Minibinder edits against a Panacea domain-containing protein

The target was a Panacea domain-containing protein from Succinatimonas hippei.

Target sequence: MNARVLAHLIINFAVGQNRPVSNLMLQKLMYFCQLSYYRHENRRLITDCDFEAWFFGPVIRDVYIDYCMYGSNRIIFAPEEDAVLPDCVRRTLTVWLDRRPWEMVQVSHRDGGAWRTNYIEGQKNIIPDEDVRAEAVHYVDPI

Starting binder: MASDYTEEELLEFAKNQIAELGEPPDEKILIKTSRKVIKNAKKFSSLEELADQFIEELFPLEA

A model of the two together, with the target as the first chain:
Amino acid sequence: MNARVLAHLIINFAVGQNRPVSNLMLQKLMYFCQLSYYRHENRRLITDCDFEAWFFGPVIRDVYIDYCMYGSNRIIFAPEEDAVLPDCVRRTLTVWLDRRPWEMVQVSHRDGGAWRTNYIEGQKNIIPDEDVRAEAVHYVDPI
Amino acid sequence: MASDYTEEELLEFAKNQIAELGEPPDEKILIKTSRKVIKNAKKFSSLEELADQFIEELFPLEA
């Protein structure tokens, strides 16, 4: 699916759980959904763009821009989408919505992960999808 | 409570939390953003919530 479609689904899911997310949390959740979908379905969830390696973890640039006006505030609205969240993605979101943003960033920074391998300060490098797929082999939702 | 700490103590806490994530962004931006968050510190019930707010306020400045 397109990155924007996934973003809208995540925002609306989070609002429905009474756990609205910030732009920071949205970016981390999109990344964990990508890892979870590779892990469980062996397929790419976001198909139209790659993540970039920013200081606070992986980011989809176009989605970041769409929600930059929120600053640090929680996002309470997105367009409705006809697409549905895959079951593994719904489970992943349910677990992560109760976690701190700090933990989301920390986990996205994990040693041997795709962000860590590609991060260079100030560069905002594209994270190659092959590195994301390699990280996903070891992905486990938090307990 | 975050309100039980001095501004200096809260700034040092912010620097340490960000340093755990890696090499921090520009120190001037870190200090300015941390002071903004600290002005609202009485809204936070724990140092963990305050730390979360530090990264939430710094993230929009990364662009």

All structures and binding effects described here were computed, and none was measured in an experiment.

1. The first candidate combined Q17R in helix 1 with A51G in helix 3, and computed binding went up. Gln17 had only grazed target Trp102, whereas Arg17 packed against it, as suits a flat, cationic group beside an aromatic ring. Gly51 gave up alanine's marginal contact with target Arg100. Neither edit was tested alone, and both were carried forward in the current lead.

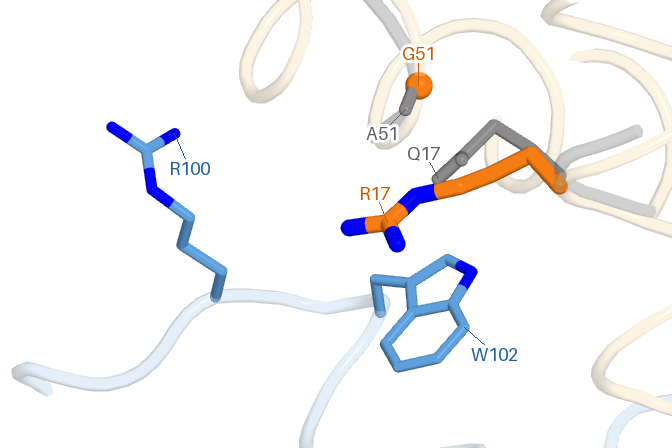
Q17R and A51G with target Arg100 and Trp102; close-ups show old side chains in gray, new ones in orange and target residues in blue. These views use one predicted model apiece and draw its polar contacts as dashes; the text follows the consensus of the predictions, so the two can differ.

2. E62K and A63G, at the binder's C-terminal end, were predicted to impair binding severely. Glu62 had packed against target Trp54 and Phe55 and hydrogen-bonded to the backbone of Phe55 and Phe56, while Ala63 had touched target Trp54 and Tyr64. The candidate could not be docked reliably. Lysine cannot accept hydrogen bonds as a carboxylate does, a plausible cause, though the glycine may also have contributed.

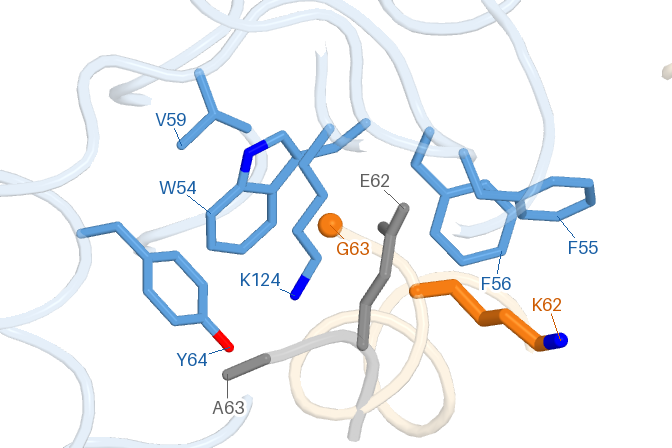
E62K and A63G with target Trp54, Phe55, Phe56, Tyr64 and Lys124.

3. With F54L in helix 3, the modelled interaction got stronger. Neither side chain made steady contact with the target. Elsewhere, the backbone of binder Phe59 gained a hydrogen bond to target Tyr64, and binder Glu48 stopped packing against target Arg100. The effect was presumably indirect, and the contacts did not explain it. Leu54 joined the current lead.

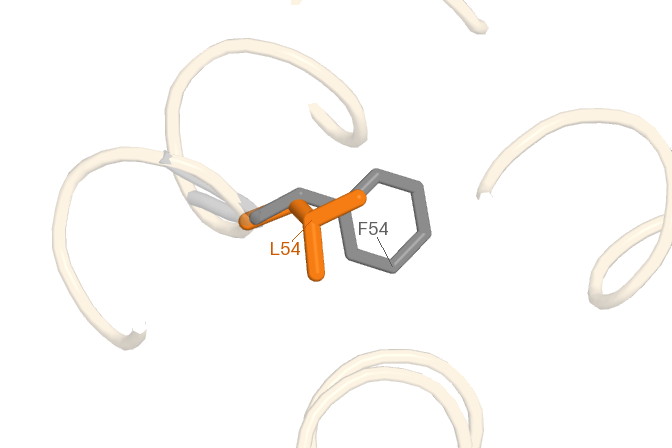
F54L, with no target residue close enough to be drawn.

4. L61F in helix 3 and A63Y at the terminus left computed binding about level. Phe61, like leucine, only brushed target Tyr64. Tyr63 kept alanine's contacts and reached further to target Arg61 and Ile65, while binder Glu20 lost its packing on target Trp102. The broader terminal contact brought no net benefit, and neither edit was kept.

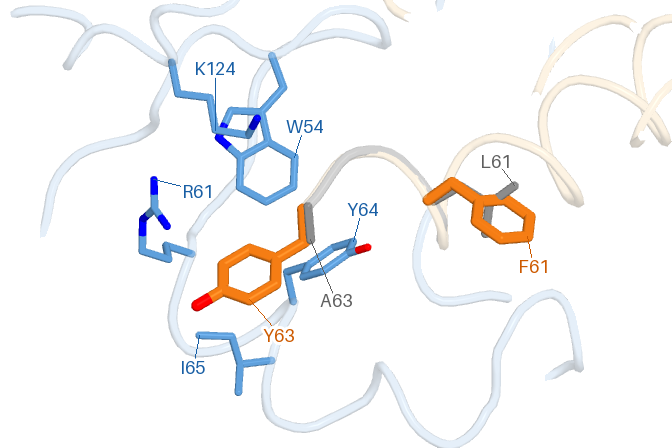
L61F and A63Y with target Trp54, Arg61, Tyr64 and Ile65.

5. Pairing P25K, in the loop after helix 1, with F59V in helix 3 sent computed binding sharply down. Lys25 touched target Glu121 in place of proline's partner, Phe55. Val59 still met target Leu24, Phe56 and Tyr64 but lost Asn23, Gln27 and Val59, and the backbone of binder Pro60 lost its hydrogen bond to Tyr64. Valine probably underfilled the phenylalanine's site, although the two edits could not be separated.

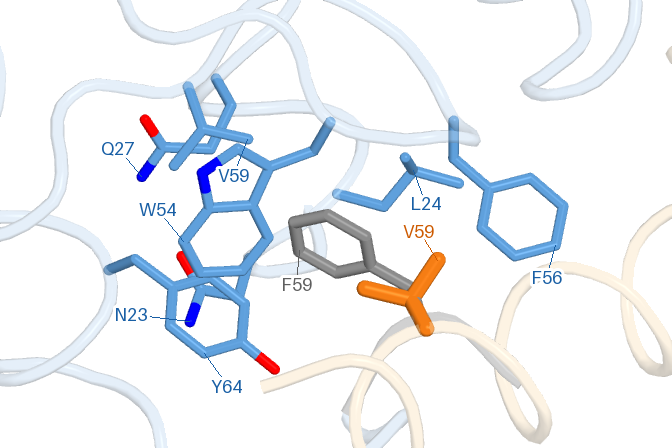
F59V with target Asn23, Leu24, Gln27, Phe56, Val59 and Tyr64.

6. P60A in helix 3 made little difference to predicted binding. Alanine preserved both the backbone hydrogen bond to target Tyr64 and the packing on target Gly71, so neither needed the proline ring. Among other shifts, binder Glu62 lost its hold on target Phe55 and gained a salt bridge to Lys124. The current lead kept Pro60.

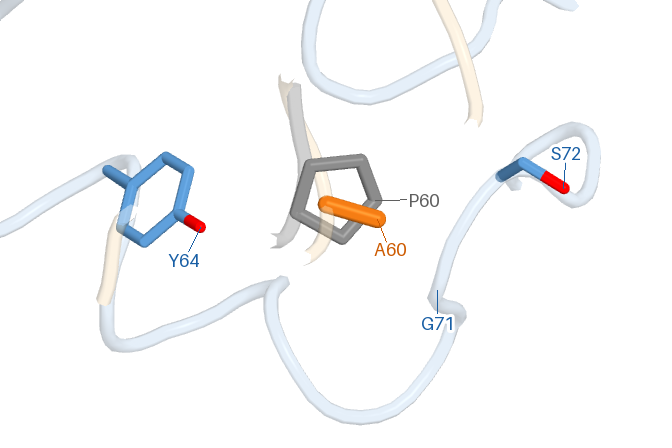
P60A with target Tyr64, Gly71 and Ser72.

7. The candidate carrying E20D in helix 1 and E56R in helix 3 was far inferior by the score. Glu20 had rested on target Trp102, and Glu56 had hydrogen-bonded to target Ser22 while packing against Leu24 and Pro101. No dependable binding arrangement emerged. Aspartate's shorter reach, arginine's bulk and opposite charge, or both could have been responsible.

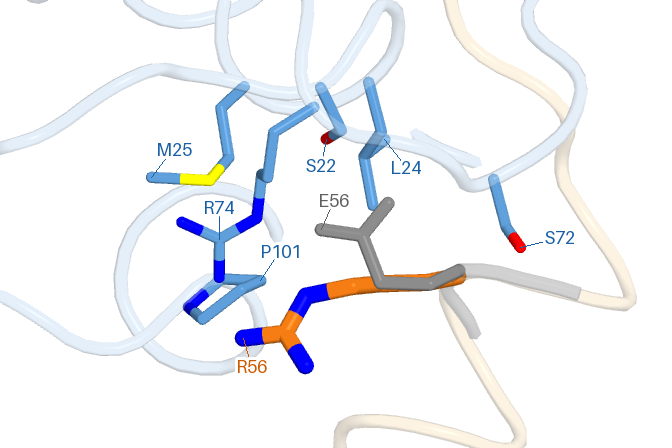
E56R laid onto the earlier design's pose, with target Ser22, Leu24, Arg74 and Pro101.

8. After I55V in helix 3, computed binding was essentially unchanged. Valine met the same hydrophobic target residues as isoleucine: Leu24, Phe56, Pro101 and Trp102. Some contacts shifted elsewhere, notably around binder Leu21, but the site appeared to tolerate a slightly smaller branched side chain. Ile55 was retained.

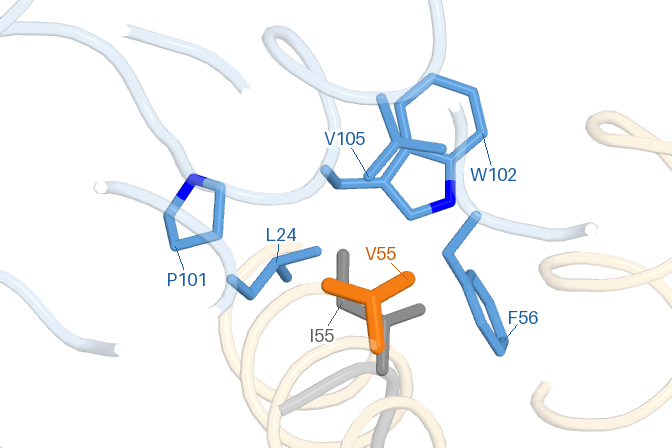
I55V with target Leu24, Phe56, Pro101 and Trp102.

9. E57L, also in helix 3, was predicted to diminish binding. Glutamate had hydrogen-bonded to target Ser72, which leucine hardly reached. The backbone bond from binder Phe59 to target Tyr64 also disappeared, but I55V had lost that without penalty. The missing polar partner for the serine was therefore the likelier cause, and Glu57 stayed.

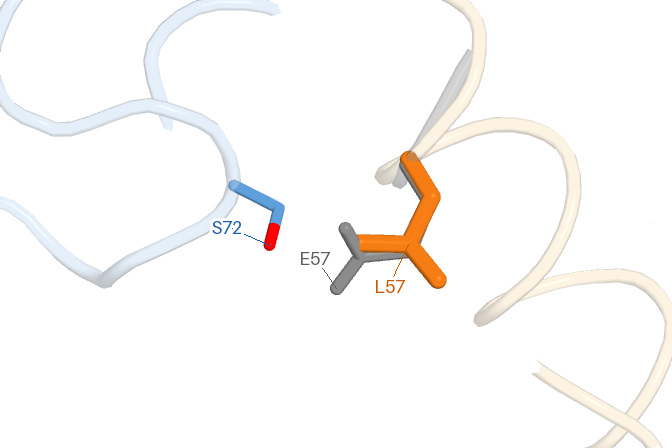
E57L with target Ser72.

10. P25Y, in the loop after helix 1, was predicted to boost binding. Proline had touched only target Phe55, whereas tyrosine packed against both Phe55 and Phe56. Binder Ile18 also gained contact with Phe56, and binder Glu23 gained packing on Phe55 and a salt bridge to target Arg116. The aromatic ring probably covered the paired phenylalanines better and helped seat the loop. This candidate became the current lead.

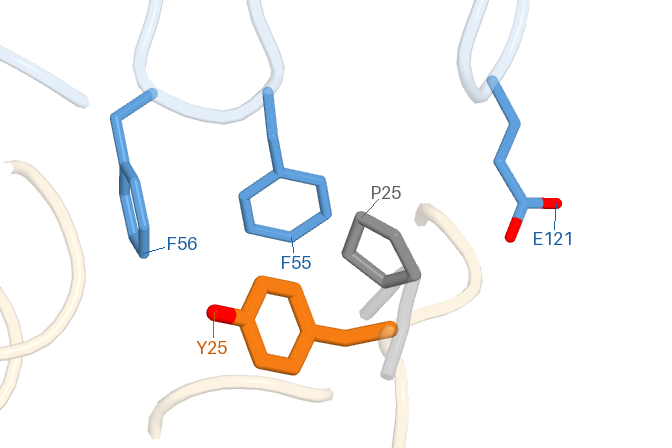
P25Y with target Phe55, Phe56 and Glu121.

11. With F59L and E62L together in helix 3, the modelled interaction got much weaker. No trustworthy complex was obtained. Leucine would offer less surface than Phe59 to the site around target Leu24 and Tyr64, and could not reproduce Glu62's hydrogen bonds to the backbone of target Phe55 and Phe56. Both readings agreed with the earlier candidates at these positions, but neither was isolated.

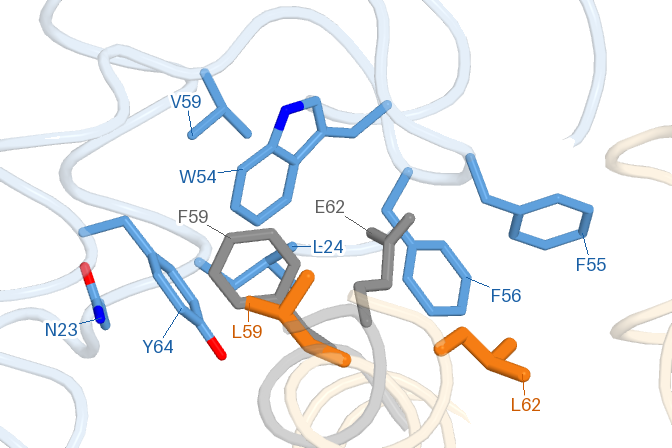
F59L and E62L with target Leu24, Trp54, Phe55, Phe56 and Tyr64.

12. Computed binding fell steeply with the loop edit E23W. Glu23 had packed against target Phe55 and Tyr119 and formed the salt bridge with Arg116. Tryptophan lay against Phe55 and Phe56 instead. Binder Ile18 lost both of those rings, and binder Leu21 lost target His109. The bulky indole apparently disturbed existing packing while sacrificing a charge pair, so Glu23 remained.

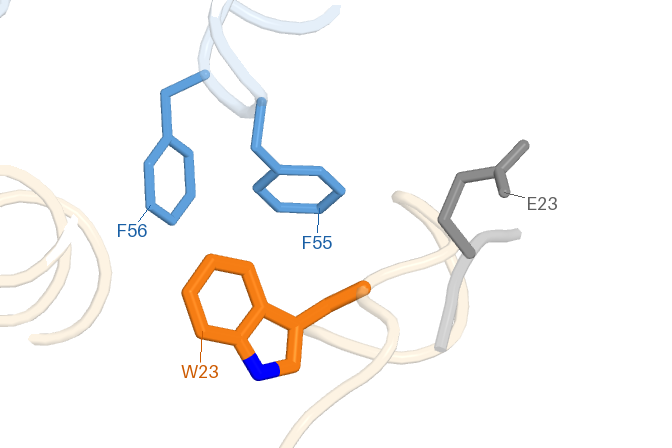
E23W with target Phe55 and Phe56, the old binder laid onto the new pose.

13. L21V in helix 1 was predicted to impair binding greatly. Leu21 had sat among target Phe55, Phe56, Trp102, Val105 and His109, and the valine candidate had no reliable placement on the target. Valine is shorter and less favorable in helices, so it probably could not fill this largely aromatic site as leucine did.

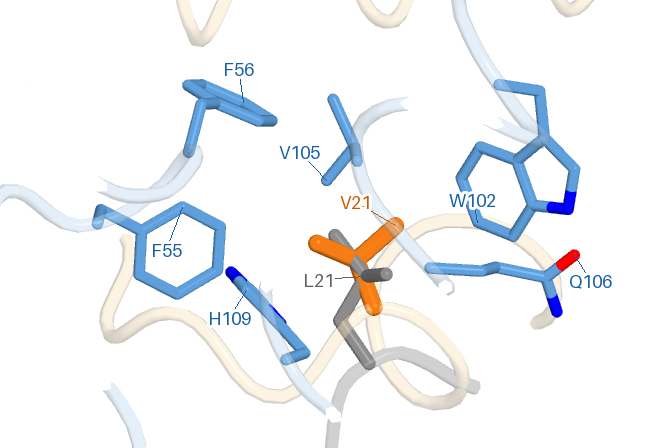
L21V laid onto the earlier design's pose, with target Phe55, Phe56, Trp102, Val105 and His109.

14. E48K in helix 3 proved far inferior by the score. The candidate's position on the target was uncertain. Glu48 made only glancing contact with target Arg100 in the current lead, so lost packing hardly explained the drop. It had formed a salt bridge with that arginine in the starting design, however, suggesting that a positive charge here was repelled.

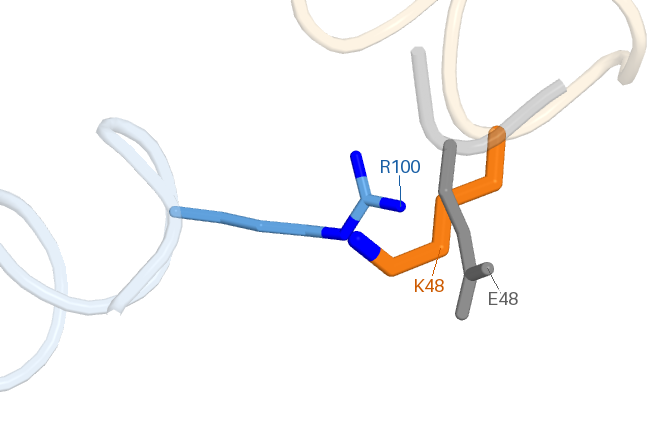
E48K laid onto the earlier design's pose, with target Arg100.

15. The loop edit P24I lowered computed binding. Proline had packed against target Glu121, while isoleucine only skimmed Glu121 and Phe55. A new hydrogen bond from the backbone of binder Leu21 to target His109 did not compensate. Proline's rigidity may have held the loop in a useful shape, and it was kept.

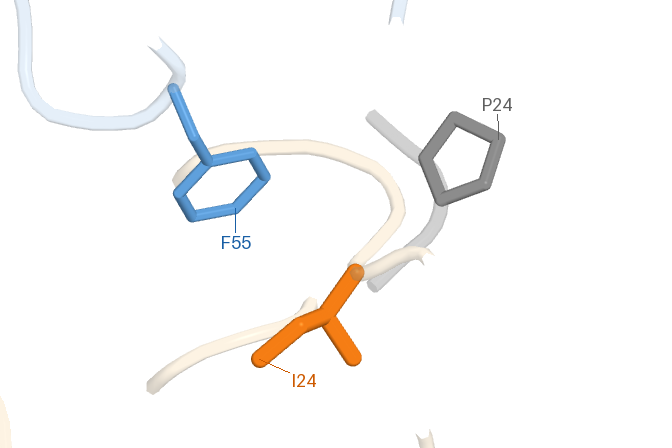
P24I with target Phe55, the old binder laid onto the new pose.

16. With P60I in helix 3, the modelled interaction stayed about as strong. Isoleucine kept the backbone hydrogen bond to target Tyr64 and the contact with Gly71, and added packing on Ser72, while binder Glu56 lost contact with target Pro101. As with alanine, the side chain seemed to matter little, and the edit was not adopted.

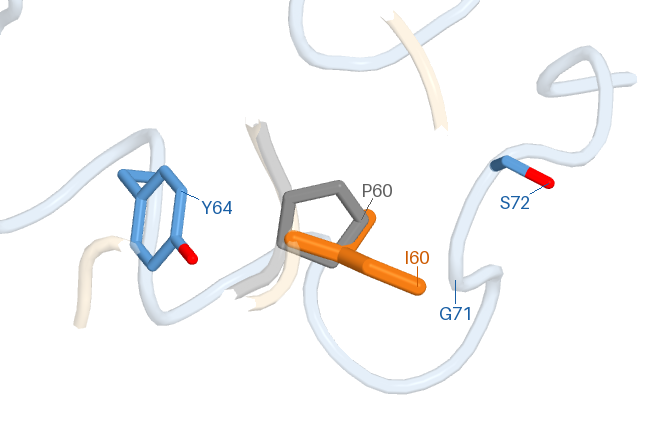
P60I with target Tyr64, Gly71 and Ser72.

The best design overall was candidate 10, carrying Q17R, P25Y, A51G and F54L. Its interface was modelled with confidence, and its predicted binding was far stronger than that of the starting binder.

Final binder: MASDYTEEELLEFAKNRIAELGEPYDEKILIKTSRKVIKNAKKFSSLEELGDQLIEELFPLEA

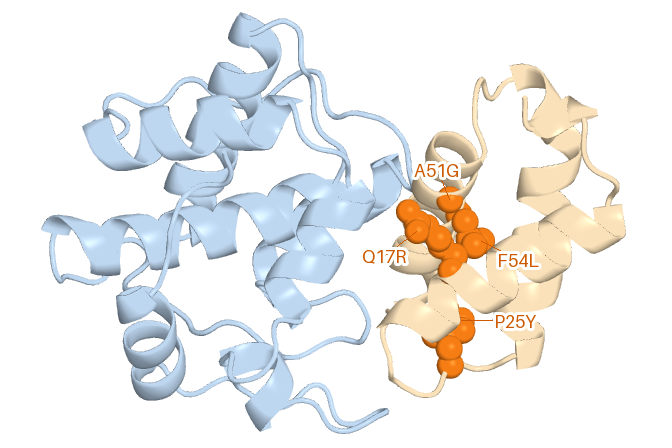
The whole final complex, with the target in pale blue, the binder in pale orange and side chains that differ from the start as orange spheres.

The predictions favored hydrophobic coverage of target Phe55, Phe56 and Trp102 by binder Ile18, Leu21, an aromatic residue at 25, and isoleucine or valine at 55. They also favored Phe59 between target Leu24 and Tyr64 and Glu62 against the backbone of target Phe55 and Phe56, though these were only changed alongside other edits. The same caveat applied to Arg17 and Glu20 on target Trp102, and to Gly51 and Glu56.

Around this core, the models preferred acidic binder residues: Glu23 facing target Arg116, Glu57 facing Ser72, and Glu48 near Arg100, with which the untested Asp52 formed a salt bridge. Away from the interface, leucine was favored over phenylalanine at binder position 54, while position 60 accepted proline, alanine or isoleucine. The changes predicted to be worth avoiding were shortening Leu21, putting a bulky ring at 23, swapping Pro24 or Glu57 for a large aliphatic residue, reversing the charge at 48 and, less certainly, shrinking Phe59 or removing the carboxylate at 56 or 62.